The target was the mRNA interferase RelE/StbE from Actinopolyspora.

Target sequence: MARYFIRWVDVAEDAYYKLPPKQQKAVDKRMDQIAENPRDGSSYDKSTDRWTTTADNGTIMIVFALHNETLRITILRLF

Starting antibody Fv, numbered sequentially along each chain: VH: QVQLQESGPGLVKPSQTLSLTCTVSAYSITGGGSWNWIRQHPGKGLEWIGYISSSGSTNYNPSLKSRVTISRDTSKNQFSLKLSSVTAADTAVYYCARGVLNIFIDSWGQGTTLTVSS VL: DIQMTQSPSSLSASVGDRVTITCRASQNIYNSLAWYQQKPGKVPKPLIYSSKRLASGVPSRFSGSGSGTDFTLTISSLQPEDVATYFCHQYDSPVSTFGAGTKLELK

All structures and outcomes here were computed predictions, and none was tested by experiment.

The S to L change at VH position 53 was predicted to hurt binding. In the starting design, this CDR-H2 serine made a hydrogen bond to target D32, whereas leucine lay against target R3. Two other contacts disappeared: VH Y27 against target K25, and the salt bridge from VH R98 to target D28. The larger side chain may have disturbed how the neighboring loops sat. The starting design remained the incumbent.

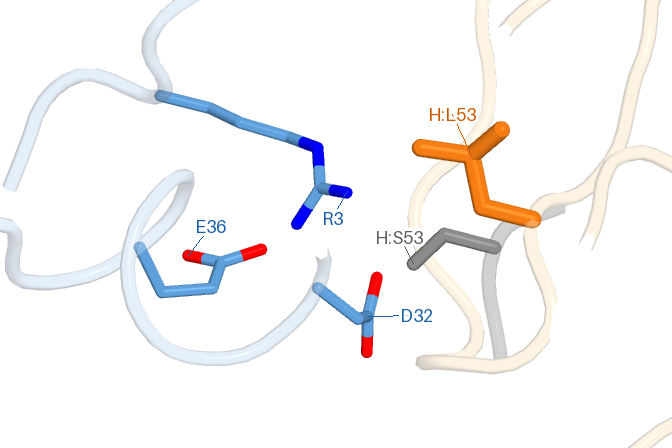
S to L at VH position 53, with the old side chain in gray, the new one in orange, and target R3, D32 and E36 in blue. Only one of the repeated predictions is pictured each time, with dashes for its possible hydrogen bonds; only those that persist from model to model count as bonds in the text.

Y to D at VL position 91 was worth a look, because it impaired predicted binding. The CDR-L3 tyrosine had only grazed target F5, and the aspartate variant could not be placed on the target with confidence. Perhaps the ring supported the surrounding loops in a way a small charged group could not, but there were no reliable contacts to confirm this. The change was dropped.

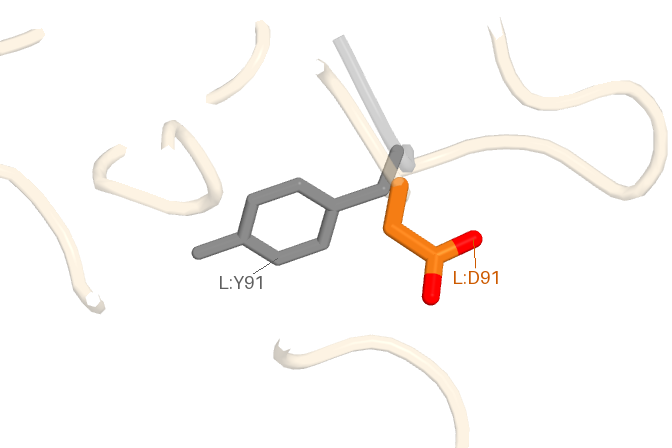
Y to D at VL position 91, with no target residue near enough to be drawn.

Introducing S to A at VL position 93 left the predicted affinity about the same. Serine and alanine both brushed target F5 and R72 from CDR-L3, suggesting that the hydroxyl added little there. The incumbent stood.

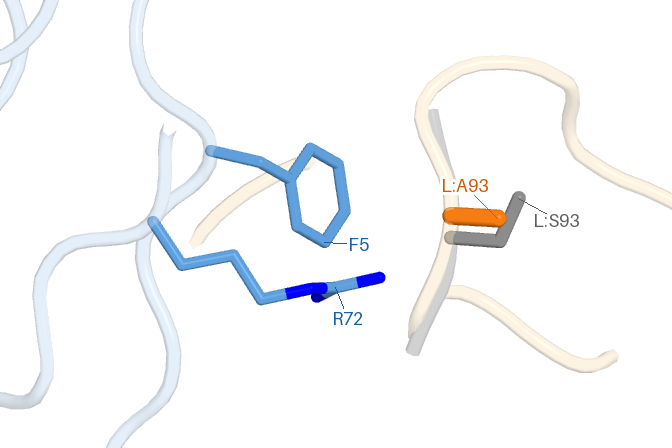
S to A at VL position 93, beside target F5 and R72.

No effect on affinity was expected from Y to F at VL position 30. Either ring rested against target R7, so this CDR-L1 contact appeared to depend on the aromatic face, a common partner for arginine, more than on the hydroxyl. The tyrosine was kept.

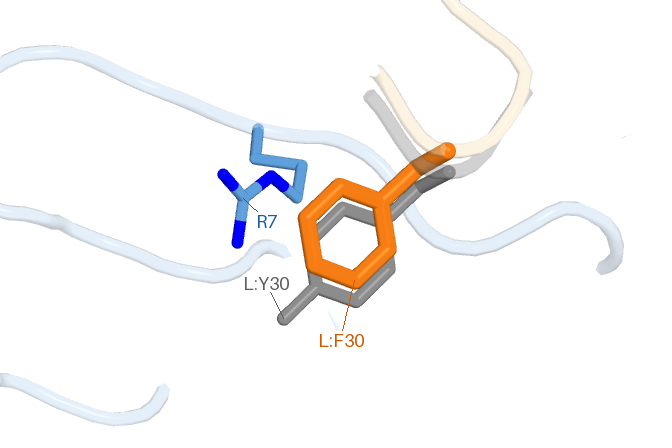
Y to F at VL position 30, beside target R7.

The I to V change at VH position 103 was neutral for predicted binding. Isoleucine in CDR-H3 had packed against target F5, while valine, one carbon smaller, held no lasting contact with the target. That hydrophobic contact seemed to contribute little, and the incumbent was unchanged.

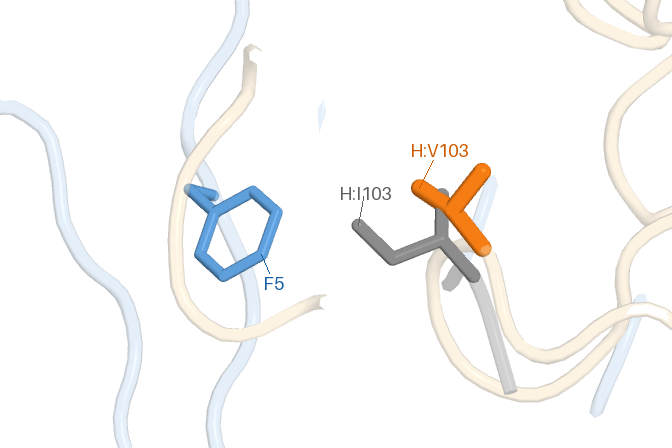
I to V at VH position 103, shown with target F5.

S to A at VH position 53 was worth noting, because it hardly moved modelled binding. Alanine gave up the hydrogen bond to target D32 and only skimmed that residue and target R3. Nearby, VH S55 lost a hydrogen bond to target D32 but gained packing against target E36. Since the hydroxyl could go without clear cost, the earlier leucine penalty more likely came from bulk. Serine stayed in the incumbent.

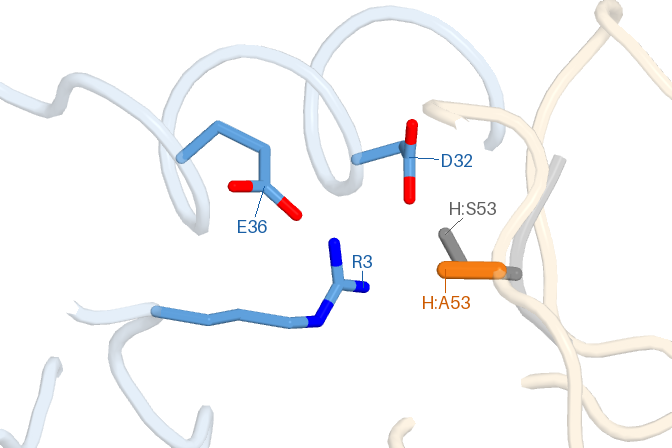
S to A at VH position 53, shown with target R3, D32 and E36.

Introducing V to I at VH position 100 kept the computed affinity roughly level. The CDR-H3 valine had no persistent target contact, and isoleucine just reached target Y16 and D28. The salt bridge between VH R98 and target D28 was lost. Either the gain and loss offset each other or neither mattered much. The variant was not carried forward.

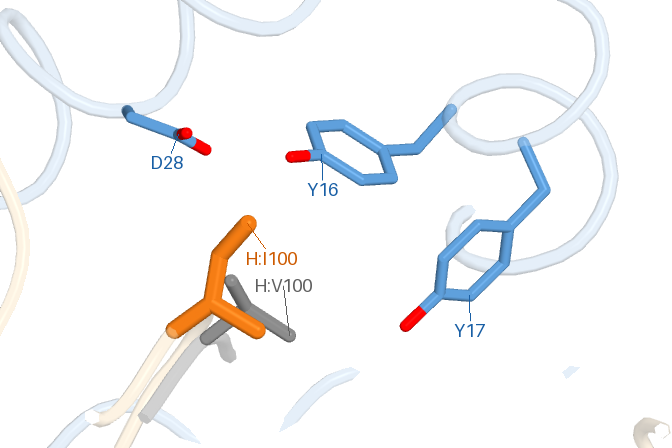
V to I at VH position 100, shown with target Y16, Y17 and D28.

The expected effect on affinity of T to S at VH position 30 was negligible. The backbone of this CDR-H1 threonine had made a hydrogen bond to target K29, whereas serine made no consistent contact. The methyl group may have helped position the backbone, but the bond appeared dispensable. Threonine was retained.

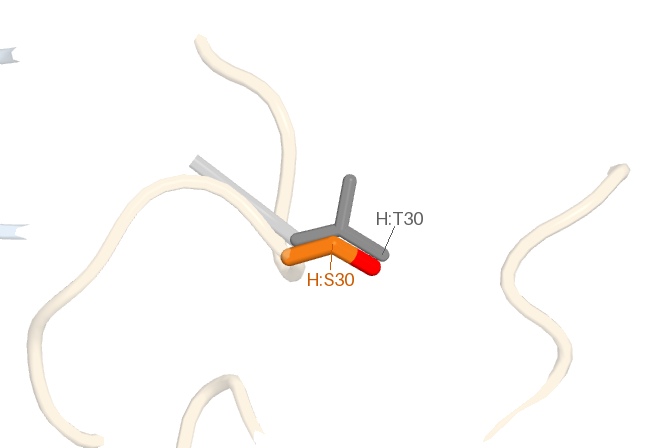
T to S at VH position 30, with no target residue near enough to be drawn.

The L to S change at VH position 101 was predicted to be neutral for binding. Leucine in CDR-H3 had nestled against target W8, E13, Y16 and Y17, while serine met target W8 and M31. Its neighbors changed partners: VH V100 picked up target Y16, VH F104 picked up target Y17, and VH I103 moved from target F5 to W8. Hydrogen bonds from VH N102 to the target I6 backbone and from VL N31 to target D10 were lost. Other hydrophobic side chains seemed to cover for the leucine, so the result did not show that this patch was unimportant. The incumbent held.

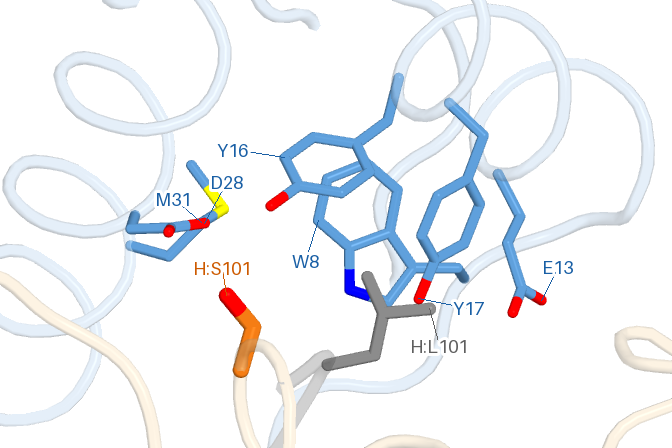
L to S at VH position 101, shown with target W8, E13, Y16, Y17, D28 and M31.

I to S at VH position 103 merited a look, because it left predicted binding about where it was. Like valine, serine lost the packing against target F5 and found no stable replacement. Tolerance of even a small polar residue strengthened the inference that this side chain carried little of the interface. The change was not adopted.

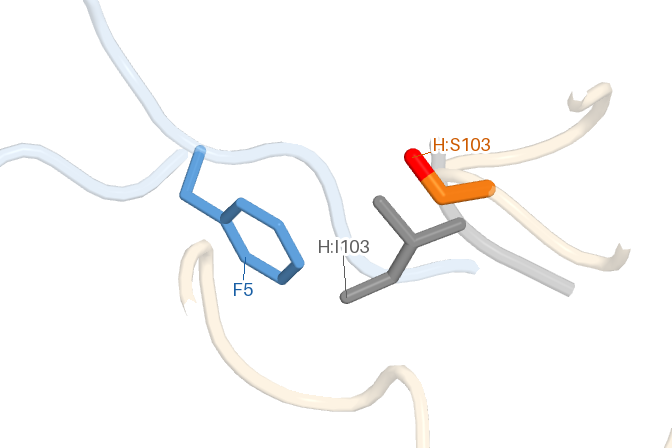
I to S at VH position 103, shown with target F5.

Introducing S to N at VL position 93 maintained the modelled affinity. Asparagine touched target F5 and R72 as lightly as serine and alanine had. On the other chain, a hydrogen bond appeared between the backbones of VH G31 and target K29, without evident benefit. The starting design was still the incumbent.

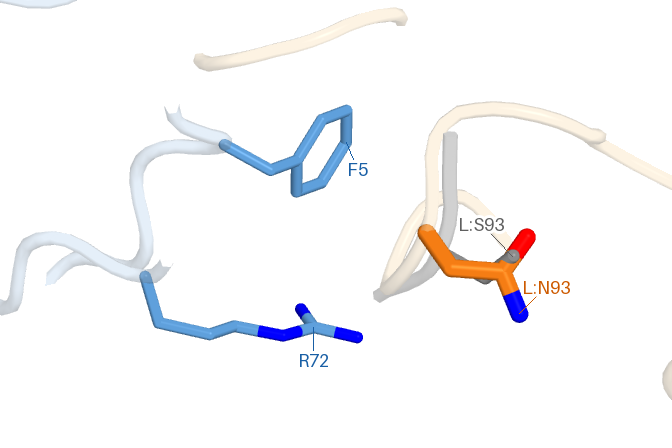
S to N at VL position 93, beside target F5 and R72.

The predicted effect on affinity of D to T at VL position 92 was detrimental. The CDR-L3 aspartate had formed a salt bridge with target R7 and, through its backbone, a hydrogen bond to target R72. Threonine preserved the backbone bond but had no charge to offer the arginine. With no other contact lost, the missing salt bridge was the likely cause. Aspartate was kept.

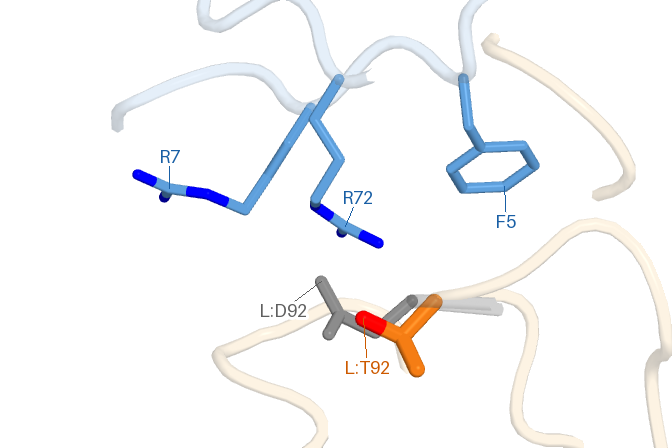
D to T at VL position 92, shown with target F5, R7 and R72.

The G to N change at VH position 33 was predicted to help binding. Glycine in CDR-H1 had scarcely reached target D28, whereas asparagine packed against it and made a hydrogen bond, as suits an amide facing a carboxylate. VH R98 lost its salt bridge to that same aspartate, and VL R53 gained packing against target E13. The new contacts apparently outweighed the lost charge pair. This variant became the incumbent.

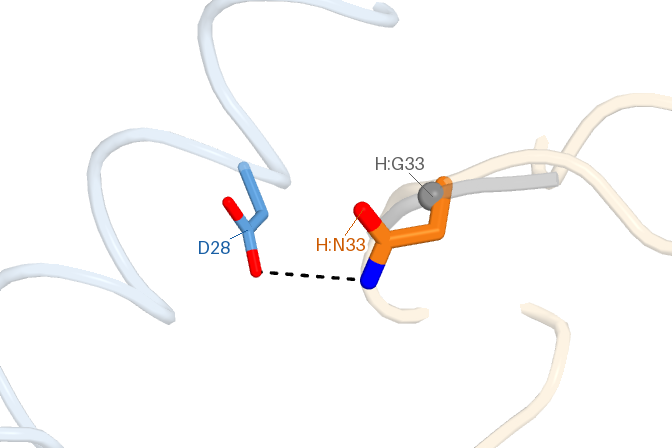
G to N at VH position 33, beside target D28.

S to Y at VH position 34 was worth a look, because it improved predicted binding over the new incumbent. Serine at this CDR-H1 site had no regular partner on the target. Tyrosine both lay against target R3 and hydrogen-bonded to it, with no contacts lost elsewhere. Its long, flat side chain probably spanned a gap that serine could not. The change was carried forward alongside VH N33.

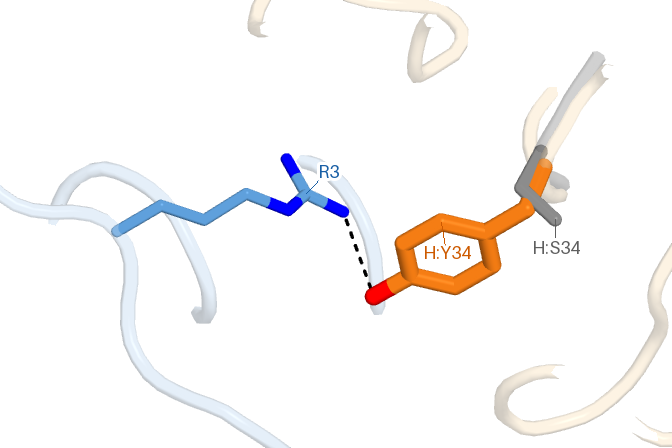
S to Y at VH position 34, beside target R3.

Introducing N to S at VL position 31 kept the expected affinity about the same. The shorter CDR-L1 side chain lost the hydrogen bond to target D10, and VL R53 no longer packed against target E13. Target D10 still had its salt bridge with VL K52, which may have made the hydrogen bond redundant. The incumbent kept its asparagine.

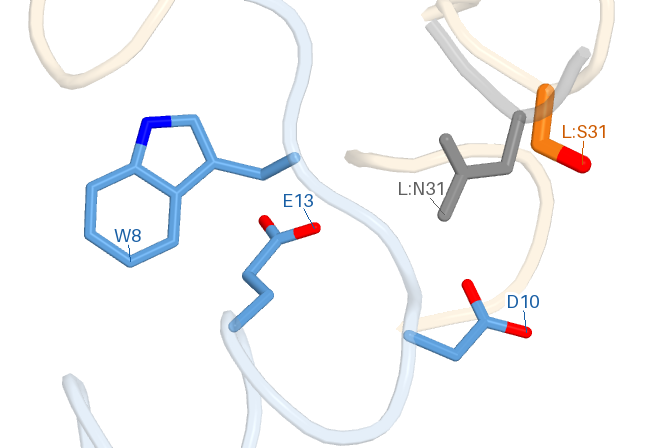
N to S at VL position 31, shown with target W8, D10 and E13.

The predicted effect on affinity of S to G at VH position 54 was beneficial. The CDR-H2 serine had hydrogen-bonded to target D32, and glycine bonded to the same residue through its backbone. VL R53 meanwhile lost both its packing and its salt bridge with target E13. The contacts alone did not explain the gain, though glycine may have let the loop curl more comfortably around the carboxylate. The change joined the incumbent.

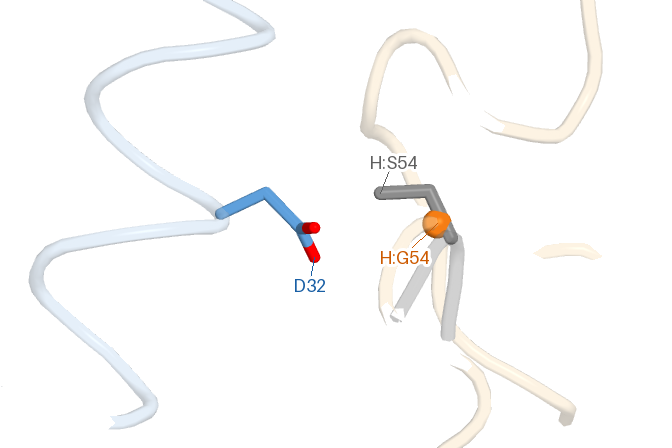
S to G at VH position 54, beside target D32.

The G to N change at VH position 31 was neutral for computed binding. Asparagine kept this CDR-H1 position's bond to the target K29 backbone, packed against target K25 and hydrogen-bonded to its backbone. VL R53 also gained a salt bridge with target D10. However, VH Y27 lost its packing against target K25, so one partner for the lysine may simply have replaced another. Glycine was retained.

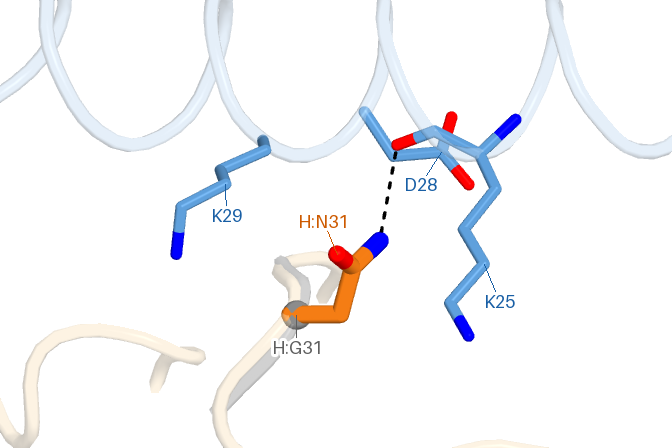
G to N at VH position 31, shown with target K25, D28 and K29.

The best design overall combined three VH changes: G to N at position 33, S to Y at position 34 and S to G at position 54. It was predicted to bind far better than the starting design, and its interface was modelled with confidence.

Final design: VH: QVQLQESGPGLVKPSQTLSLTCTVSAYSITGGNYWNWIRQHPGKGLEWIGYISGSGSTNYNPSLKSRVTISRDTSKNQFSLKLSSVTAADTAVYYCARGVLNIFIDSWGQGTTLTVSS VL: DIQMTQSPSSLSASVGDRVTITCRASQNIYNSLAWYQQKPGKVPKPLIYSSKRLASGVPSRFSGSGSGTDFTLTISSLQPEDVATYFCHQYDSPVSTFGAGTKLELK

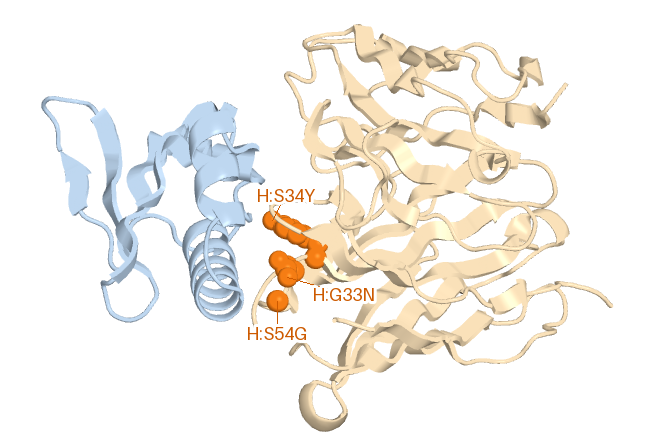
The whole final complex, with the target in pale blue, the binder in pale orange and the side chains that differ from the start as orange spheres.

The predictions favored a binder that fitted CDR-H1 and CDR-H2 closely to target R3, D28 and D32. That meant an amide at VH 33 for target D28, a tyrosine at VH 34 for target R3, and a glycine at VH 54 offering its backbone to target D32. Small hydroxyl side chains completed this region in the final model, with VH S53 and S55 bonding to target R3, and VH S55 and S57 to target E36. VH Y27 lay against target K25 and also bonded to target D28.

On VL, the predictions favored a negative charge at position 92 for target R7, with either tyrosine or phenylalanine at position 30 against the same arginine. VL K52 and R53 paired with target D10 and D14, VL Y49 and P94 covered target Y17 and F5, and VH N102 bonded to the target I6 backbone, although none of these positions was varied. VH L101 occupied the aromatic patch of target W8, Y16 and Y17, where neighboring hydrophobic residues seemed able to substitute.

The changes tried at VH 30, 31, 100 and 103 and at VL 31 and 93 made little predicted difference, even when contacts came or went. The predictions argued against a bulky leucine at VH 53, aspartate in place of the tyrosine at VL 91, and giving up the charge at VL 92.